Q: What is the target, and what binder do the trials start from?

A: The target is an ABC transporter permease from Bacillota, and the binder is a nanobody. All structures and binding outcomes here are computed predictions, not measurements.

Q: The target sequence is: MPKTGDTFITTLKKAHLEWGNYRFTGTRDVIYGEGYLQIPRTDAKRIGIYNSNHSSSVNTFNCNSADGFLSGVTLKASGSMEAGDVYAKQFQGSGNLQIIGAWFSHISAKIGDRVKVTWTSPTEIKIEKL

The starting nanobody is: QVQLVESGGGMVQPGGSLRLSCAASGFTFSIYFMSWVRRAPGKGPEWVSVISGNGSMKLYADSVKGRFTISRDNAKNTLYLQMNSLKPEDTALYYCAKSPKQGSSGRPDWGQGTQVTVSS

Backbone model:
Amino acid sequence: MPKTGDTFITTLKKAHLEWGNYRFTGTRDVIYGEGYLQIPRTDAKRIGIYNSNHSSSVNTFNCNSADGFLSGVTLKASGSMEAGDVYAKQFQGSGNLQIIGAWFSHISAKIGDRVKVTWTSPTEIKIEKL
Amino acid sequence: QVQLVESGGGMVQPGGSLRLSCAASGFTFSIYFMSWVRRAPGKGPEWVSVISGNGSMKLYADSVKGRFTISRDNAKNTLYLQMNSLKPEDTALYYCAKSPKQGSSGRPDWGQGTQVTVSS
């Protein structure tokens, strides 16, 4: 379980930054603006960030960005349901996959940029482009 | 070529309302994040609000939450900002902005702005 002061840094990759440009599924069309924030596996295990798509875990966090753009938005930690993952692989906007993409657009995010995630309480995080 | 034309600005008293419009052309309007940004006299740009291409996601600066409403009409390629309960500190040149595609090195496209003045 996350605790106050837990932190990790993640590097933005094409899949998470640009997913809304090309991801199509058999059940939905491309969602322009869709974006994700990767959680490295070692950090997910160390901090205890569980896959919220798995029936036994609820891992949603109130999120503020250091620049003030995101204020009190809910992020969900998620992973592959098909793979049965215990630990989360990414954050996504809870109920809206465009929330993180909007922040990426606001900060002019590009591949190789680094984002720091810090727990300010067990259920609250701050995110910051470094 | 991207064109963004703002309108609907003017002079109002505190507590008044205005509705800004932004006519968009030269791109597929419905797939881009669109924003309102304002520039008060002697100050840098301040982000006001953003809306996703399909309109399902809207965010507001804390200074305008509860007073301003962003919307879009994708059939008319038009972005709107409904401004209620206006205050003197809302006085600014208001710009419509088109976000670049995620991950691109491009910068936002801007309109020329429309002036909003709130004074007694």

Where do they meet?

A: The site spans helical target residues such as L17, N21, Q98, I99 and A102, and loop residues such as Y32, G33, F69 and N96. The nanobody reaches it with all three CDR loops and part of its framework. Numbering is sequential along each chain and follows no antibody scheme.

Q: The first trial is Q102N in CDR3. What does the glutamine touch, and how does shortening it go?

A: Binder Q102 hydrogen-bonds to the backbone of target L17 and E34 and rests against G33, while its own backbone bonds to target N21. The change is computed to be strongly unfavorable, and the binder gets no reliable placement. The shorter amide may be unable to reach the same partners. The start remains the best design so far.

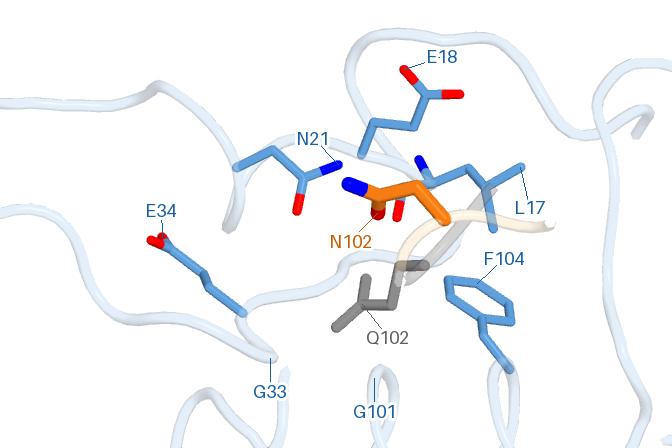
Q102N laid onto the earlier pose near target L17, N21 and E34, with the old side chain gray, the new one orange and target residues blue. Throughout, dashed lines are the polar contacts of just the one model drawn; the text counts only contacts that most of the models share.

Q: What about G103D, next door?

A: Binder G103 only grazes target L17, E18 and A109. Aspartate is predicted to destabilize the complex greatly, leaving the pose uncertain. There may be little room for a side chain, and target E18 could repel the charge.

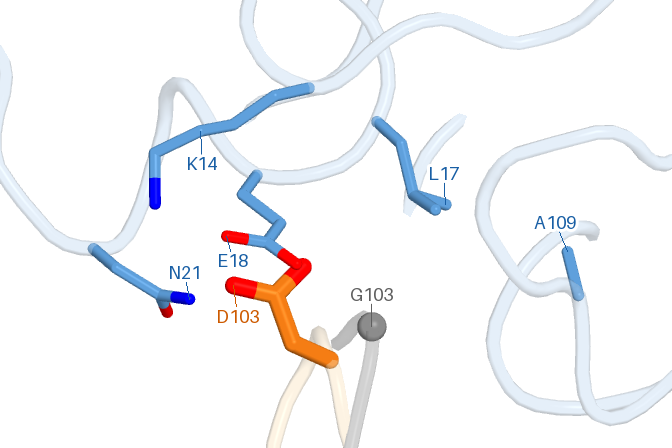
G103D laid onto the earlier pose near target L17, E18 and A109.

Q: How does N54Y/S56F in CDR2 fare?

A: Binder N54 brushes target Q98, while S56 hydrogen-bonds to target N96 and Q98. The pair is computed to be highly unfavorable, with no dependable pose. Phenylalanine cannot make serine's side-chain bonds, and two rings may crowd this polar patch, but their effects cannot be separated.

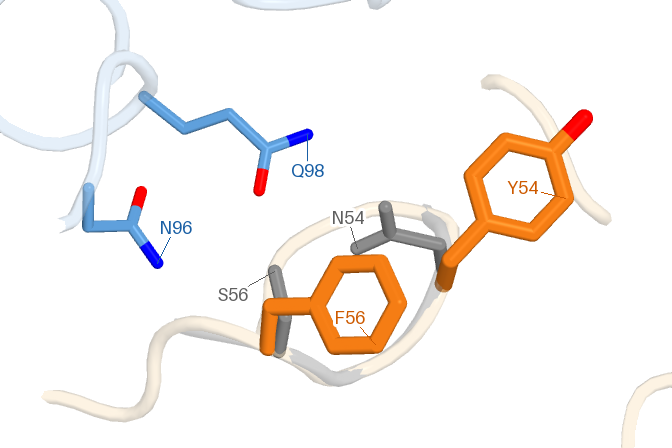
N54Y/S56F laid onto the earlier pose beside target N96 and Q98.

Q: And M57L, in the same loop?

A: Binder M57 lies against target N96, Q98, I99 and A102. Leucine is predicted to stabilize the complex and is carried forward. It keeps those contacts except A102. Binder N54 gains a hydrogen bond to target Q98, while binder F33 and S52 lose their packing against it. A less flexible hydrophobic side chain may settle here at lower cost.

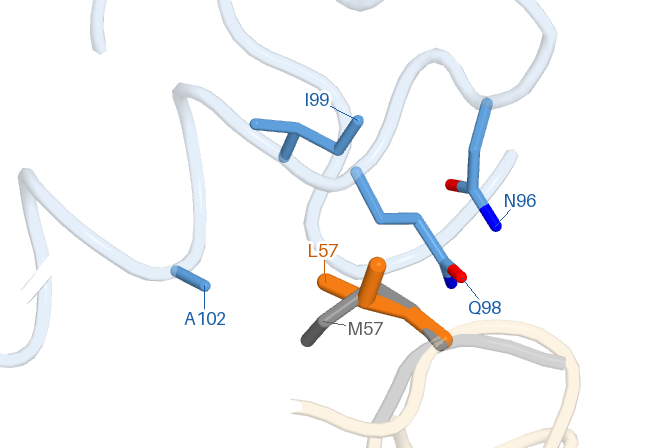
M57L with target N96, Q98, I99 and A102.

Q: What happens with Q102A on that design?

A: Binder Q102 still bonds to target L17, E34 and N21, and touches G33 and G101. Alanine is computed to be favorable, so M57L/Q102A becomes the best design so far. It makes only light contact with target L17, E18, N21, F104 and A109, and a hydrogen bond from binder D62 to target S71 is lost. These contacts do not explain the gain. Perhaps a methyl group fits without the cost of burying an amide, a cost that glutamine partly repays with hydrogen bonds and asparagine may not.

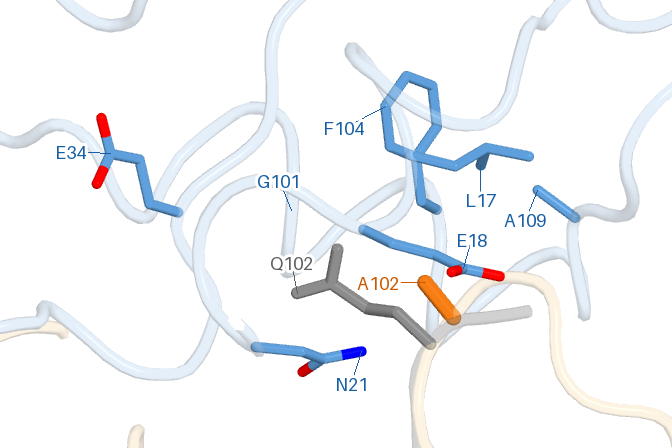
Q102A with target L17, N21, F104 and A109.

Q: How does F33W in CDR1 compare?

A: Binder F33 sits against target G33, G101 and A102. Tryptophan is predicted to destabilize the complex severely, and no trustworthy pose emerges. Those small target residues let a ring lie close to the backbone, where a larger ring system may not fit.

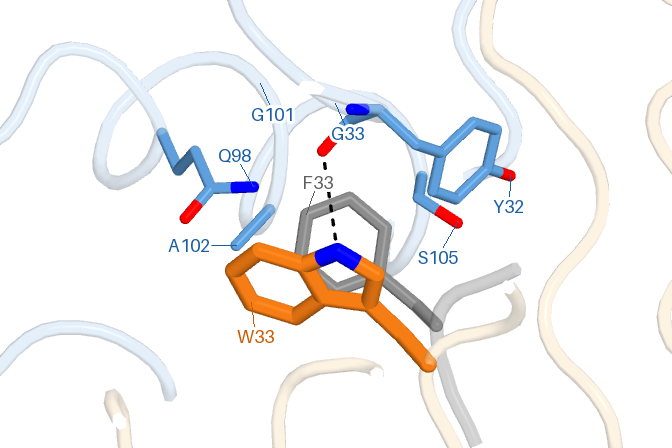
F33W with target G33, G101 and A102.

Q: What does N54S do?

A: Binder N54 now hydrogen-bonds to target Q98. The change is computed to be unfavorable. Serine makes no lasting target contact, probably because it is too short to reach Q98.

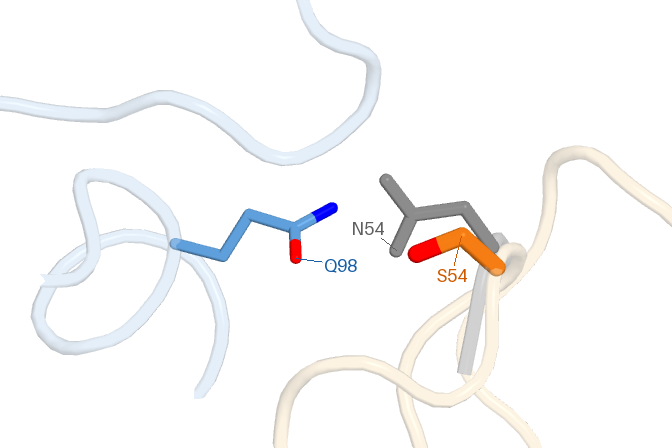
N54S beside target Q98.

Q: And K101S in CDR3?

A: Binder K101 is only in glancing contact with target N21. The change is computed to be about neutral and is not kept. Serine has no consistent target contact, though binder F33 gains one with target S105. The lysine seems to contribute little.

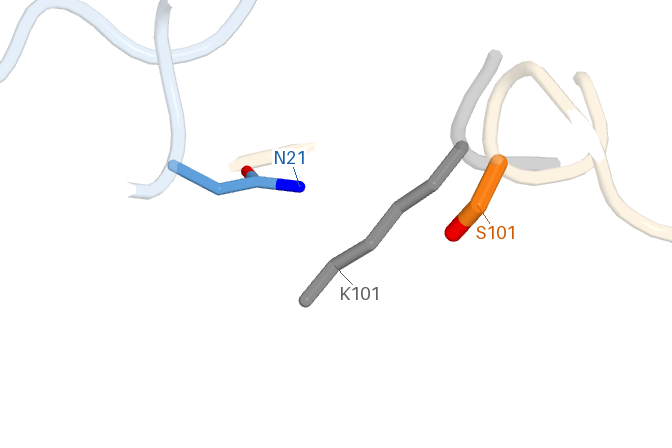
K101S beside target N21.

Q: What comes of L57F?

A: Binder L57 nestles against target N96, Q98 and I99. Phenylalanine is predicted to destabilize the complex markedly. It touches target N96, I99 and A102 but gives up Q98, and binder N54 loses its bond to Q98 too. The ring probably disturbs how CDR2 sits around that glutamine.

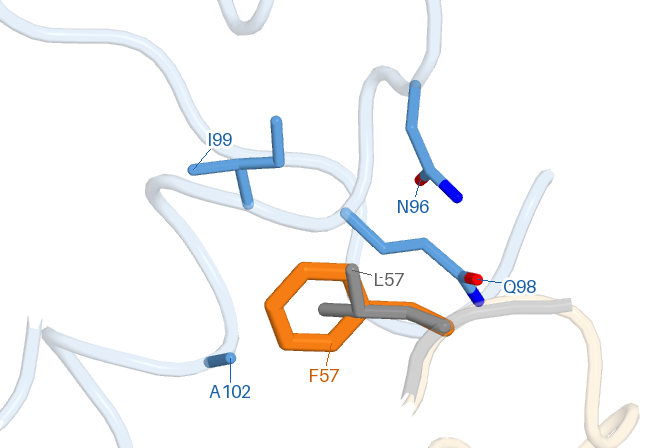
L57F with target N96, Q98, I99 and A102.

Q: How about F33H?

A: Binder F33 covers target G33, G101 and A102, and histidine in its place is computed to be very unfavorable. Only the A102 contact survives. The backbone of binder P100 gains a hydrogen bond to target S105, but binder N54 loses its bond to target Q98. A smaller, more polar ring likely covers this patch poorly.

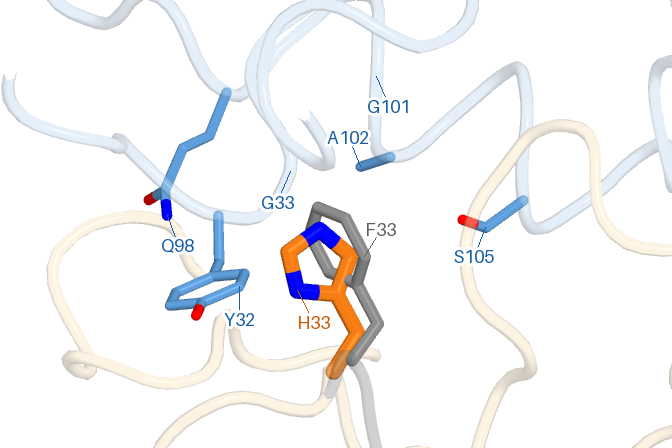
F33H with target G33, G101, A102 and S105.

Q: What is the prediction for L57E?

A: This replaces the binder leucine lying against target N96, Q98 and I99. It is predicted to destabilize the complex greatly, and the binder's position is unresolved. Burying a charge beside target I99 is probably costly.

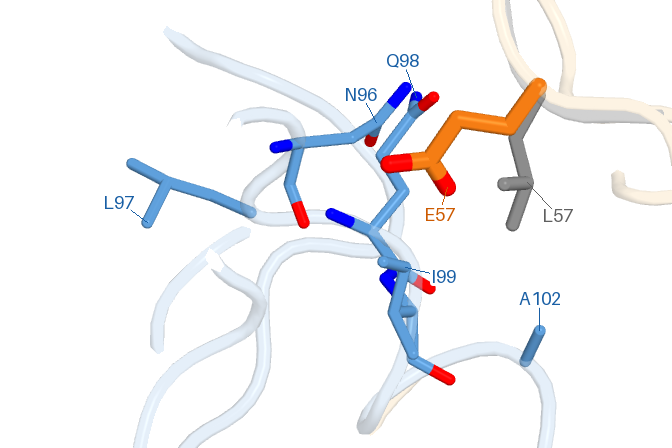
L57E laid onto the earlier pose near target N96, Q98 and I99.

Q: And for N54P?

A: The amide of binder N54 bonds to target Q98. Proline is computed to be unfavorable. It merely skims target I31 and Q98. As with serine, the missing hydrogen bond is a likely cause, and proline may also constrain the loop.

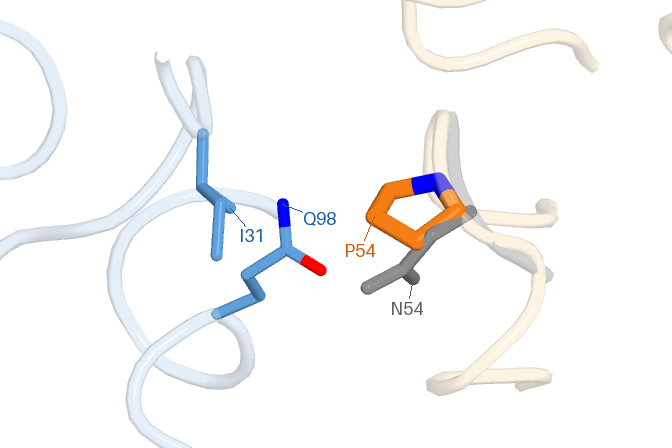
N54P with target I31 and Q98.

Q: How does N54D/S99L turn out?

A: Binder N54 has its bond to target Q98, while S99 in CDR3 hardly reaches target S105. Together the changes are predicted to stabilize the complex substantially, and both join the best design so far. D54 keeps the Q98 bond, and L99 presses against S105. Binder F33 also gains contact with S105, the backbone of binder P100 hydrogen-bonds to it, and binder D62 regains its bond to target S71. Leucine may fill a gap beside the helix while aspartate preserves asparagine's reach, but neither change is tried alone, so the credit belongs to the pair.

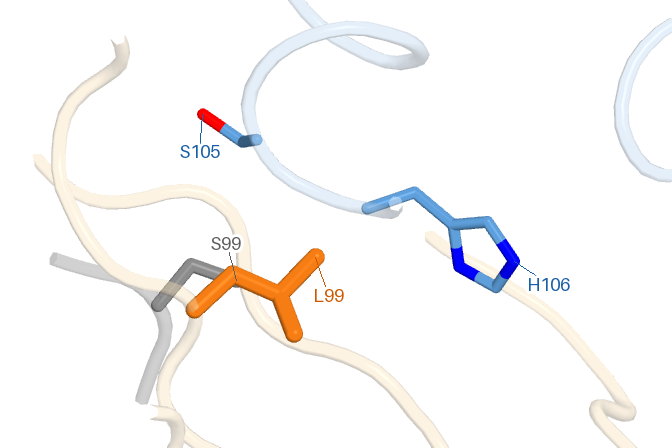
S99L with target S105 and H106.

Q: What does S52N/L57F do from there?

A: Binder S52 hydrogen-bonds to target Q98, and L57 contacts target N96, Q98 and I99. This combination is computed to be strongly unfavorable. N52 bonds to Q98 and leans on it, while F57 again trades Q98 for target A102. Binder D54 and S56 lose their bonds to Q98, and S56 also loses its backbone bond to N96. New backbone bonds from binder S104 and G106 to target K110 apparently do not compensate. Given its earlier trial, L57F could account for the result, so the effect of S52N is unclear.

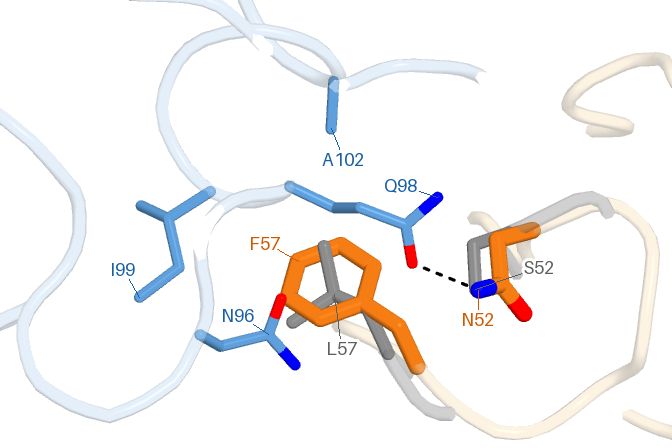
S52N/L57F with target N96, Q98, I99 and A102.

Q: What about G103Y?

A: Binder G103 now shares a backbone-to-backbone hydrogen bond with target A109. Tyrosine is predicted to destabilize the complex severely. It rests against target E18, the A109 bond disappears, and binder A102 loses contact with target L17. Taken with G103D, this suggests the loop needs glycine's small size or flexibility to approach closely.

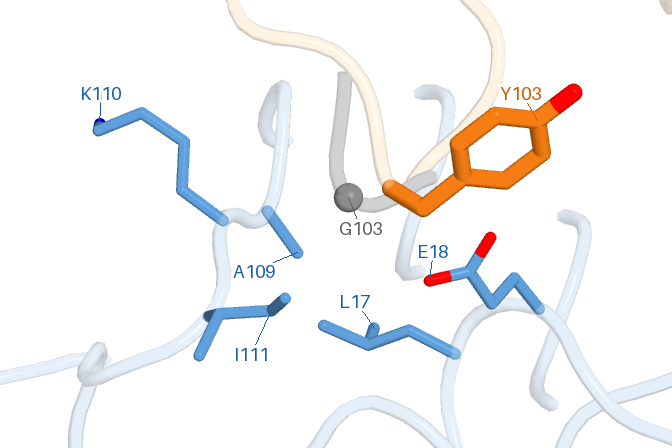
G103Y with target L17, E18 and A109.

Q: Which design ranks highest overall?

A: The one carrying N54D/M57L/S99L/Q102A, whose complex is predicted to be far more stable than the starting one, with a confidently modelled interface.

Its sequence is: QVQLVESGGGMVQPGGSLRLSCAASGFTFSIYFMSWVRRAPGKGPEWVSVISGDGSLKLYADSVKGRFTISRDNAKNTLYLQMNSLKPEDTALYYCAKLPKAGSSGRPDWGQGTQVTVSS

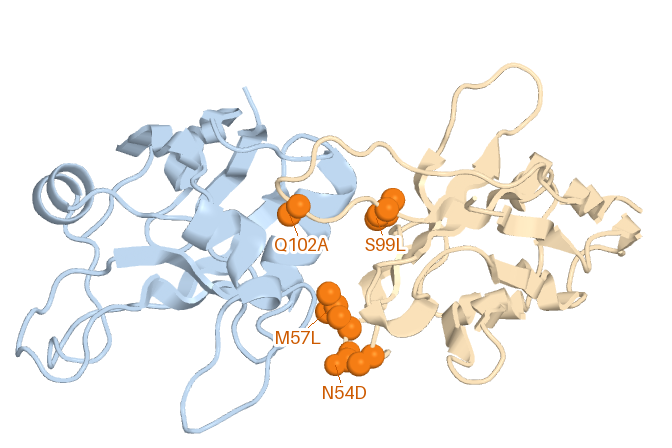
The whole final complex, with the target pale blue, the binder pale orange and the side chains that differ from the start as orange spheres.

Q: What does this target want from a binder?

A: The predictions favor compact polar side chains around target Q98, where binder S52, D54 and S56 all form hydrogen bonds, with leucine at 57 against target N96, Q98 and I99. At binder 33 they favor phenylalanine over the small target residues G33, G101 and A102.

In CDR3 they favor alanine at 102 against target L17 and F104, and glycine at 103 for the backbone bond to target A109. Leucine at 99, favored in combination with D54, joins binder P100 at target S105. Binder W47, V50 and L59 cover target F69, and binder I31 meets target Y32, though no trial tests them.

The predictions disfavor an aromatic ring or a negative charge at binder 57 and 103, tryptophan or histidine at 33, asparagine at 102, and paired rings at 54 and 56. They also argue against side chains at 54 that give up the bond to target Q98.